Substitutions in an antibody Fv against the copper chaperone CopZ

This site on Lactococcus CopZ mixes aliphatic side chains with amides and charged groups, spread over helices, loops and strands. A binder has to cover the nonpolar parts while compensating each polar group it removes from water. All structures and binding outcomes here came from computational prediction, and none was measured.

Target sequence: MEKEKFEIKGMTCDHCVMHVTSALENLEGVKSAKVSLKKNEALVKFDADITPVDQMVLAVKDAGYELVR

Starting Fv: VH: QVQLVQSGSEVKKPGASVKVSCKASGYDVRLSSSSWVRQAPGQGLEWMGWINFFNGKAKYGNNLQGRVTVTTDTSTATAYMEVRSLTSDDTAVYYCARLNGGFLKRPEDVWGQGTLVTVSS VL: DVVMTQSPLSLPVTLGQPASISCRSSQSLLKSNGYSRLNWFQQRPGQSPRRLIYKGSNRDSGVPDRFSGSGSGTTFTLKISRVEAEDVGIYYCMQRRGARFTFGQGTKVEIK

Co-folded model of the target and the binder:
Amino acid sequence: MEKEKFEIKGMTCDHCVMHVTSALENLEGVKSAKVSLKKNEALVKFDADITPVDQMVLAVKDAGYELVR
Amino acid sequence: QVQLVQSGSEVKKPGASVKVSCKASGYDVRLSSSSWVRQAPGQGLEWMGWINFFNGKAKYGNNLQGRVTVTTDTSTATAYMEVRSLTSDDTAVYYCARLNGGFLKRPEDVWGQGTLVTVSS
Amino acid sequence: DVVMTQSPLSLPVTLGQPASISCRSSQSLLKSNGYSRLNWFQQRPGQSPRRLIYKGSNRDSGVPDRFSGSGSGTTFTLKISRVEAEDVGIYYCMQRRGARFTFGQGTKVEIK
Repeated sequence: MEKEKFEIKGMTCDHCVMHVTSALENLEGVKSAKVSLKKNEALVKFDADITPVDQMVLAVKDAGYELVR
Repeated sequence: QVQLVQSGSEVKKPGASVKVSCKASGYDVRLSSSSWVRQAPGQGLEWMGWINFFNGKAKYGNNLQGRVTVTTDTSTATAYMEVRSLTSDDTAVYYCARLNGGFLKRPEDVWGQGTLVTVSS
Repeated sequence: DVVMTQSPLSLPVTLGQPASISCRSSQSLLKSNGYSRLNWFQQRPGQSPRRLIYKGSNRDSGVPDRFSGSGSGTTFTLKISRVEAEDVGIYYCMQRRGARFTFGQGTKVEIK
């Protein structure tokens, strides 16, 4: 189980926070995602063997935002 | 239109193998896992395993010990489930499903139509 | 594996009356983020299953208000506030605490 902060680009409102949180937490290996609009960050707890970071990048992109590695 | 379409029903003899396909459309499979669930006649649902399209990693239920293999072809958005060494106890409807945890933008639950596999001598 | 136990296994109900289905897990399904990894499914006769409730209490899109989920940890309840004819079928709970999922035995709901 890994815990890592990622910069999230494109969030402008609380609605954006909910979309990014949902995109990450829908992934099977993501235990939790704490998304901060103020910091433009997500603190993600995840199992990298189940959900690699590149899959998180894709999920956030599909939601309309950018997760920076 | 989000859907999962499975291959047609099959009749098999004991000792044979069966491979069921499940083609996804209307969503990006790289964002999800494909689960397999079976239901013997008159019985409840039994989870068989899942596979992540993104990396091909799979997990299996304990009840089928080494007889089940799930694979994916991401280029065709298709998952495959194979059961080897069939017995009459494997007669069931086999479902594929997207069983994701709650994604607000998309329905989380998509089920295939089911594939009846009958094992008889 | 986490064992899921449903009761009752057969539930004859009168149209318009409430129905309640219980599900108990052998291990806590509660996660550190405060939600339980427990889903409820409905299978109408001759159909594929469909999800009704996820994360213990959240109704899926298109699921009528008469369905509600409650409980946490090891004990969960699915309630139908007013049973309708279309609610006939088998209801399953499913845990997804870890990488392997398991279903309860199912509860058959019939109109008496």

Binder residues carry H: for the heavy chain or L: for the light chain, and unprefixed residues belong to CopZ. Numbering runs sequentially along each chain. Each round modified the incumbent, the best design up to that point.

Round 1. Changing H:arginine 30 to lysine, H:serine 32 to valine and H:asparagine 52 to tyrosine was predicted to be severely damaging. H:Asn52 had hydrogen-bonded to Gln55 and the Ile50 backbone, while H:Arg30 lay against Leu58 and bound Gln55 through its own backbone. A tyrosine ring may not fit the amide's niche, but the variant could not be placed reliably, so the cause stayed open.

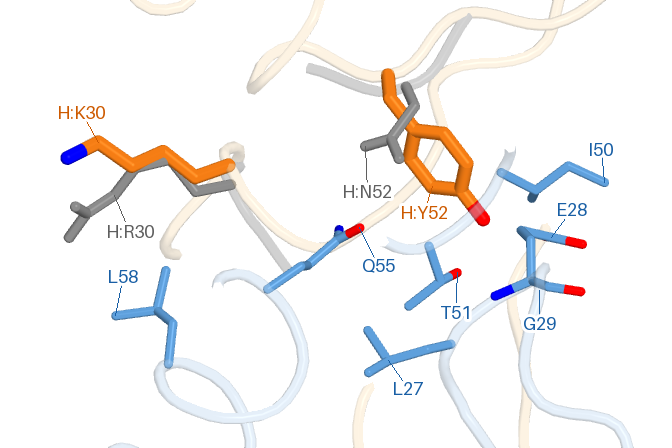
H:Asn52 to tyrosine and H:Arg30 to lysine, overlaid on the earlier pose near Ile50, Gln55 and Leu58, with old side chains gray, new ones orange and target residues blue. Here and below, any dashes link polar atoms that lie close in one sampled model; the text counts only contacts that most of the models share.

Round 2. Predicted affinity fell with H:leucine 31 to glutamine, H:asparagine 55 to serine, H:glycine 101 to asparagine and H:arginine 106 to serine. Leucine had covered Leu58, Ala59 and Asp62, whereas the more polar glutamine only grazed that helix. The H:Arg106 salt bridge to Asp62 also disappeared, as did hydrogen bonds to Asp49 and Asn26. New packing between H:Ser55 and Pro52 apparently did not compensate.

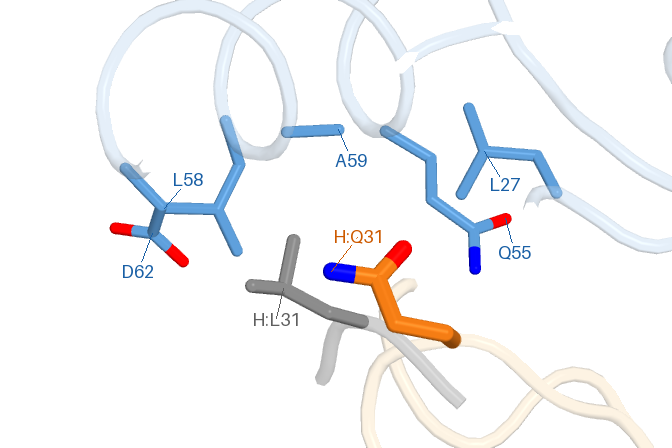
H:Leu31 to glutamine beside Leu58, Ala59 and Asp62.

Round 3. On its own, H:serine 33 to arginine ranked lower. Serine had brushed Glu28, but arginine gave no dependable binding geometry despite its complementary charge, perhaps for lack of room.

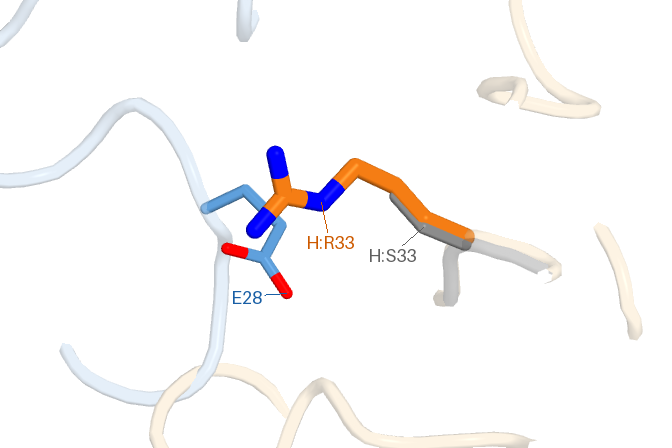
H:Ser33 to arginine, overlaid on the earlier pose near Glu28.

Round 4. H:glycine 101 to proline was predicted to be tolerated, ranking about level, and was not kept. Glycine's backbone hydrogen bond to Asn26 was lost, along with H:Phe103 packing there and the H:Arg106 salt bridge. In a possibly even exchange, H:Asn100 bonded to the Asn26 backbone and settled against Glu28.

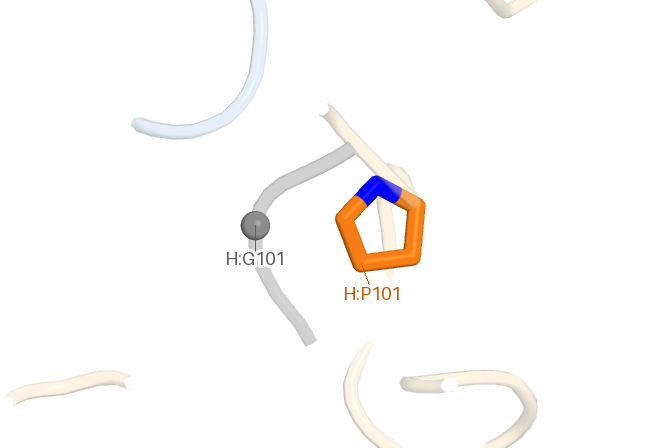
H:Gly101 to proline, with the old binder overlaid on the new pose.

Round 5. The combination of H:phenylalanine 103 to tyrosine, H:lysine 105 to arginine, H:arginine 106 to asparagine and L:lysine 31 to aspartate was computed to be favorable and became the incumbent. The aromatic ring still lay on Ser22 and Asn26, but exchanged Ala23 for Glu25. Hydrogen bonds to Ala63 and Asn26 and the Asp62 salt bridge were lost, so the contacts explained the gain poorly. L:Asp31 did approach the target's Lys31, where a negative charge plausibly suited better than a positive one.

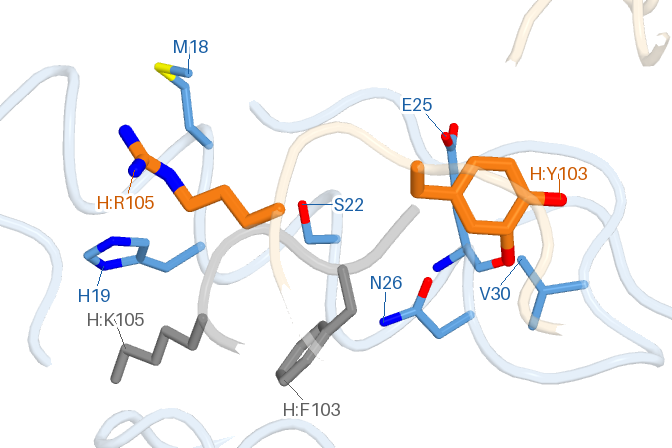
H:Phe103 to tyrosine and H:Lys105 to arginine near His19, Ser22, Glu25 and Asn26.

Round 6. With H:arginine 30 to lysine, H:leucine 31 to alanine and L:phenylalanine 101 to alanine, predicted affinity fell sharply. No trustworthy complex emerged. Both heavy-chain residues had rested on Leu58, and the phenylalanine had skimmed Glu28, so lost nonpolar surface was a reasonable suspect.

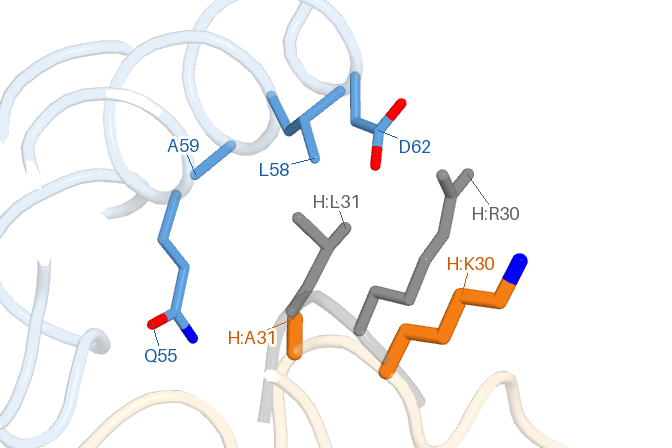
H:Leu31 to alanine and H:Arg30 to lysine beside Gln55, Leu58, Ala59 and Asp62.

Round 7. A variant carrying H:asparagine 52 to isoleucine, L:arginine 37 to histidine and L:arginine 96 to tyrosine ranked far lower. Its placement on CopZ was uncertain. Isoleucine cannot reproduce the amide's hydrogen bonds, nor tyrosine the L:Arg96 salt bridge to Glu28, and histidine may have been too short to reach the Lys31 backbone as L:Arg37 had.

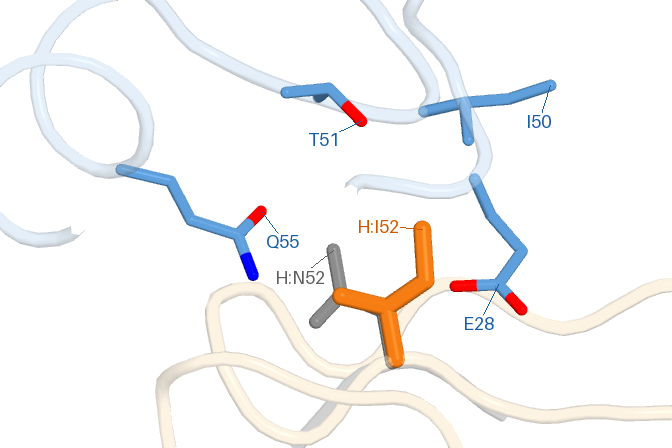
H:Asn52 to isoleucine, overlaid on the earlier pose near Ile50 and Gln55.

Round 8. The single substitution H:asparagine 55 to aspartate was predicted to be strongly advantageous and was carried forward. Asparagine had hydrogen-bonded to the Asp49 backbone, while aspartate merely grazed Pro52. The Fv shifted, however, so that H:Lys57 formed a salt bridge with Asp49 and H:Trp50 a hydrogen bond with Glu28. The benefit probably came from this rearrangement, even though it brought H:Asp28 near the like-charged Asp62.

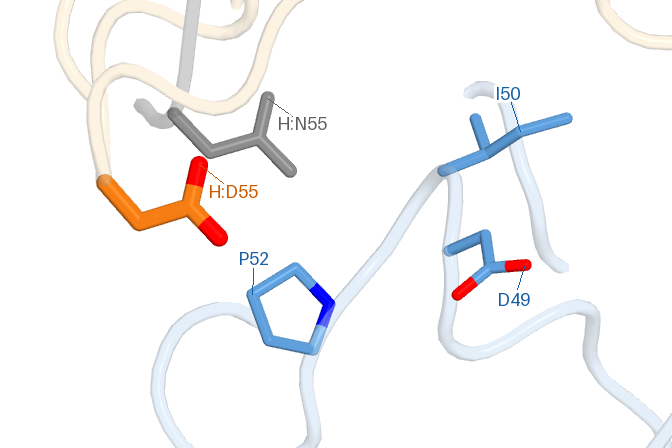
H:Asn55 to aspartate beside Asp49, Ile50 and Pro52.

Round 9. Trimming H:tyrosine 103 to serine was expected to hurt badly. In the new incumbent the ring lay across Gly29, Val30 and Lys31. Serine sat on Asn26 instead, and the Fv moved, losing the H:Trp50 bond to Glu28 and H:Leu104 packing on Glu25. The large ring therefore seemed to help hold the binding orientation.

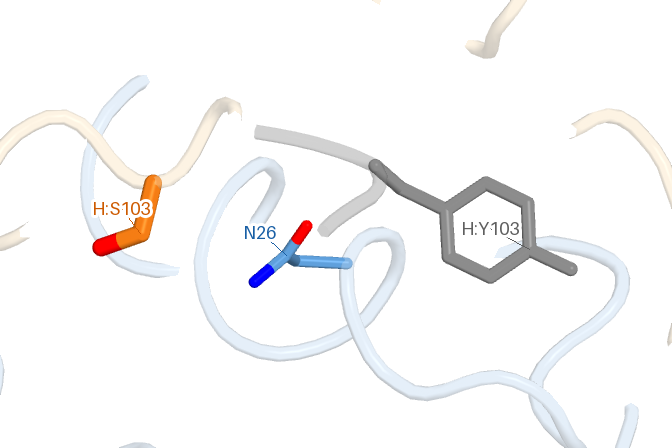
H:Tyr103 to serine near Asn26, with the old binder overlaid on the new pose.

Round 10. Together, H:phenylalanine 54 to leucine, H:glycine 102 to asparagine and L:arginine 96 to histidine were computed to be highly unfavorable. Phenylalanine had spanned Pro52, Asp54, Gln55 and Leu58. In a shifted complex, leucine lost both nonpolar partners, Pro52 and Leu58, and histidine did not replace the salt bridge to Glu28. Either loss could have mattered, as could reduced flexibility at H:Asn102.

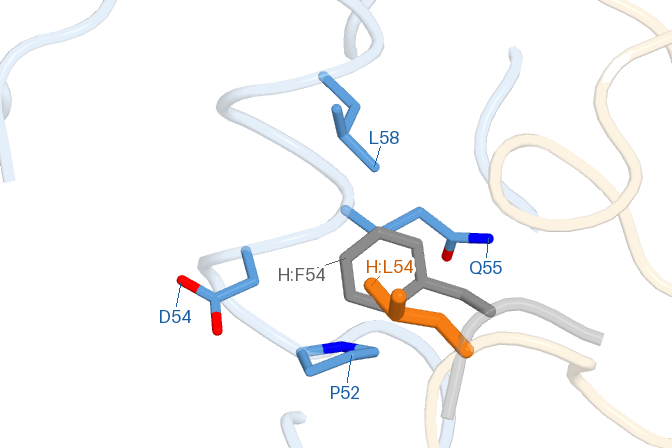
H:Phe54 to leucine beside Pro52, Asp54, Gln55 and Leu58.

Round 11. Predicted affinity fell steeply for H:leucine 99 to glutamate. Both side chains made only marginal contact with Glu28, but the substitution put one carboxylate near another, suggesting repulsion or a cost of burying charge. H:Leu104 also came off Glu25.

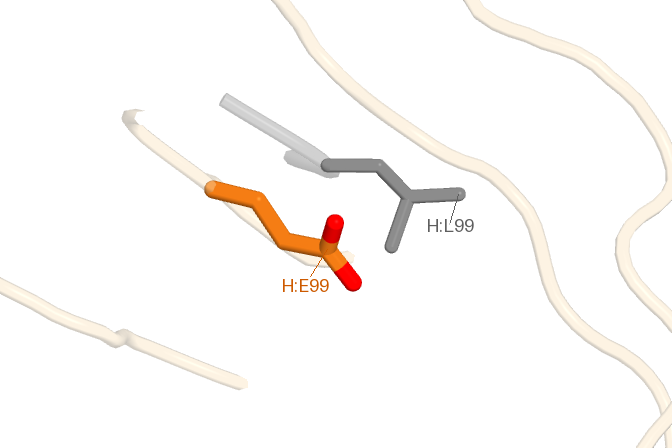
H:Leu99 to glutamate, with no target residue close enough to be drawn.

Round 12. Changing H:serine 32 to arginine, H:glycine 101 to asparagine, H:leucine 104 to tryptophan and H:arginine 105 to glutamine left the design ranked much lower. H:Arg32 gained a hydrogen bond to the Asn26 backbone, but tryptophan and glutamine gave up their predecessors' packing around Glu25 and Asn26. Polar links to Glu28, Asp49 and Lys31 vanished elsewhere, suggesting a disturbance across the interface.

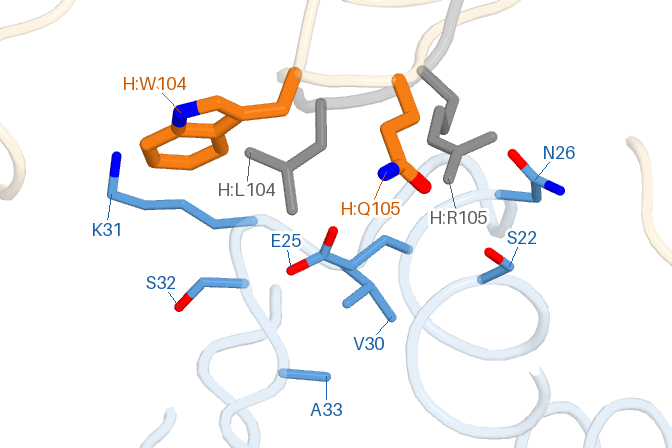
H:Leu104 to tryptophan and H:Arg105 to glutamine near Glu25, Asn26 and Lys31.

Round 13. H:serine 33 to tyrosine was predicted to be damaging. Tyrosine lay against Glu28 and Ile50 and hydrogen-bonded to Thr51, Gln55 and the Ile50 backbone. Yet Glu28 lost its hydrogen bonds from both H:Ser33 and H:Trp50. Satisfying that carboxylate may have mattered more than adding contacts, and, as with arginine earlier, bulk seemed unwelcome here.

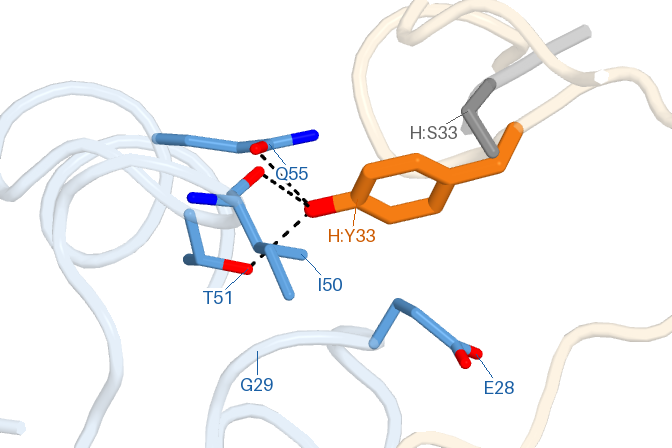
H:Ser33 to tyrosine among Glu28, Ile50, Thr51 and Gln55.

Round 14. Predicted affinity rose with L:asparagine 33 to aspartate, L:tyrosine 35 to aspartate and L:arginine 97 to glutamine, and all three entered the incumbent. L:Asp33 replaced a hydrogen bond to the Lys31 backbone with salt bridges to Lys31 and Lys45. L:Asp35 also paired with Lys31, where tyrosine had made no lasting contact. Charge complementarity was the likely explanation, although removing the charge of L:Arg97, which lay off the target, could have contributed.

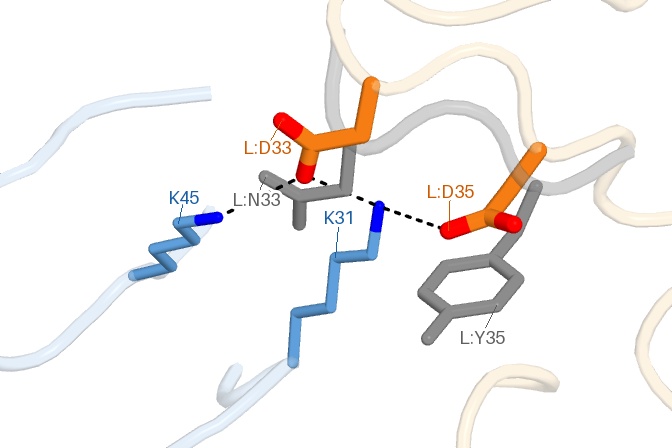
L:Asn33 and L:Tyr35, each changed to aspartate, near Lys31 and Lys45.

Round 15. The set H:asparagine 52 to glutamine, H:asparagine 106 to proline, L:aspartate 31 to lysine and L:aspartate 33 to asparagine was expected to hurt greatly. The longer glutamine kept the bond to Ile50 but missed Gln55, and proline lost light contact with Glu25 and Asn26. All light-chain salt bridges to Lys31 and Lys45 disappeared, even that of the unchanged L:Asp35, perhaps because the restored lysine repelled this patch.

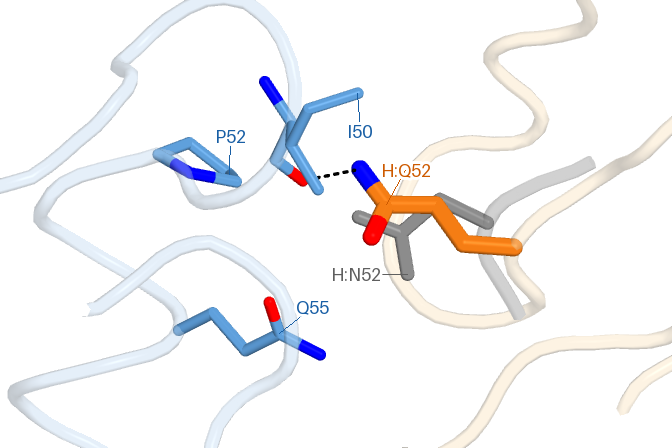
H:Asn52 to glutamine beside Ile50, Pro52 and Gln55.

Round 16. Combining H:aspartate 55 to asparagine, H:tyrosine 103 to phenylalanine, L:aspartate 33 to asparagine and L:aspartate 35 to glycine was computed to be unfavorable. Phenylalanine preserved the ring's packing on Met1 and Lys31. Likelier causes were the salt bridges lost with the two light-chain aspartates and the broken hydrogen bond between H:Lys57 and the Asp49 backbone.

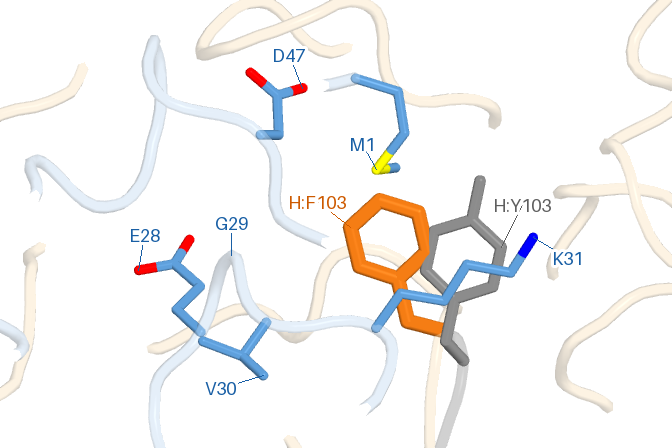
H:Tyr103 to phenylalanine near Met1, Val30 and Lys31.

Round 17. With H:asparagine 52 to tyrosine, H:glycine 101 to phenylalanine, L:aspartate 33 to tyrosine and L:arginine 37 to glutamine, the design ranked far lower. It found no convincing orientation. Rings had replaced the amide serving Ile50 and Gln55, a glycine beside Glu28 and an acid bridging Lys31 and Lys45, so crowding and lost polar pairing were both plausible.

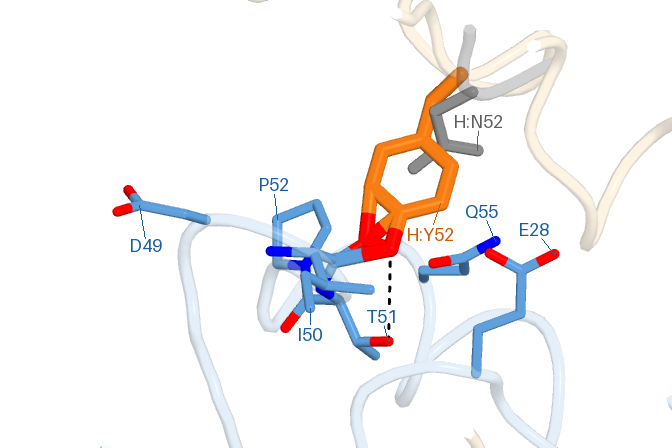
H:Asn52 to tyrosine near Glu28, Ile50 and Gln55.

The best design was that of round 14, which also retained the substitutions of rounds 5 and 8. It ranked far higher than the starting Fv, and its interface was predicted with confidence.

Final Fv: VH: QVQLVQSGSEVKKPGASVKVSCKASGYDVRLSSSSWVRQAPGQGLEWMGWINFFDGKAKYGNNLQGRVTVTTDTSTATAYMEVRSLTSDDTAVYYCARLNGGYLRNPEDVWGQGTLVTVSS VL: DVVMTQSPLSLPVTLGQPASISCRSSQSLLDSDGDSRLNWFQQRPGQSPRRLIYKGSNRDSGVPDRFSGSGSGTTFTLKISRVEAEDVGIYYCMQRQGARFTFGQGTKVEIK

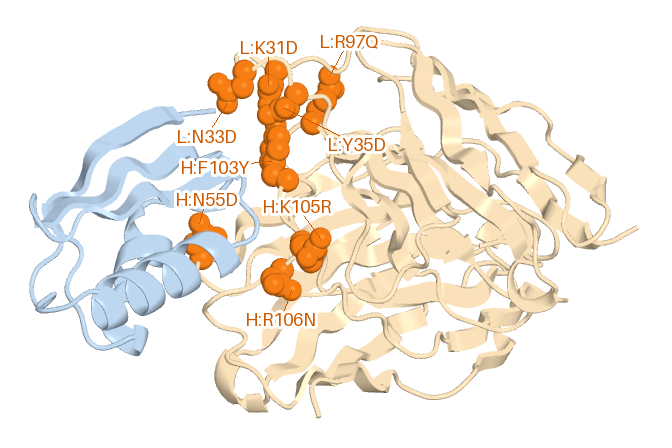
The final complex, with CopZ pale blue, the binder pale orange and side chains that differ from the start as orange spheres.

Overall, the predictions favored matching charge patch by patch: L:Asp31, L:Asp33 and L:Asp35 at the Lys31 and Lys45 patch, H:Lys57 and H:Lys59 at Asp49, and L:Arg96 at Glu28, supported by hydrogen bonds from H:Ser33 and H:Trp50. They preferred H:Asp55 to asparagine, apparently for its effect on orientation, and the ring of H:Tyr103 to serine. The highest-ranked design also kept the short amide of H:Asn52 at Ile50 and Gln55, packing from H:Arg30, H:Leu31 and H:Phe54 around Leu58, and H:Leu104 on Glu25, although these positions were only varied alongside others. The predictions disfavored bulk in place of H:Ser33, an acid in place of H:Leu99, and combinations that stripped the light-chain aspartates or left Glu28 without its polar partners.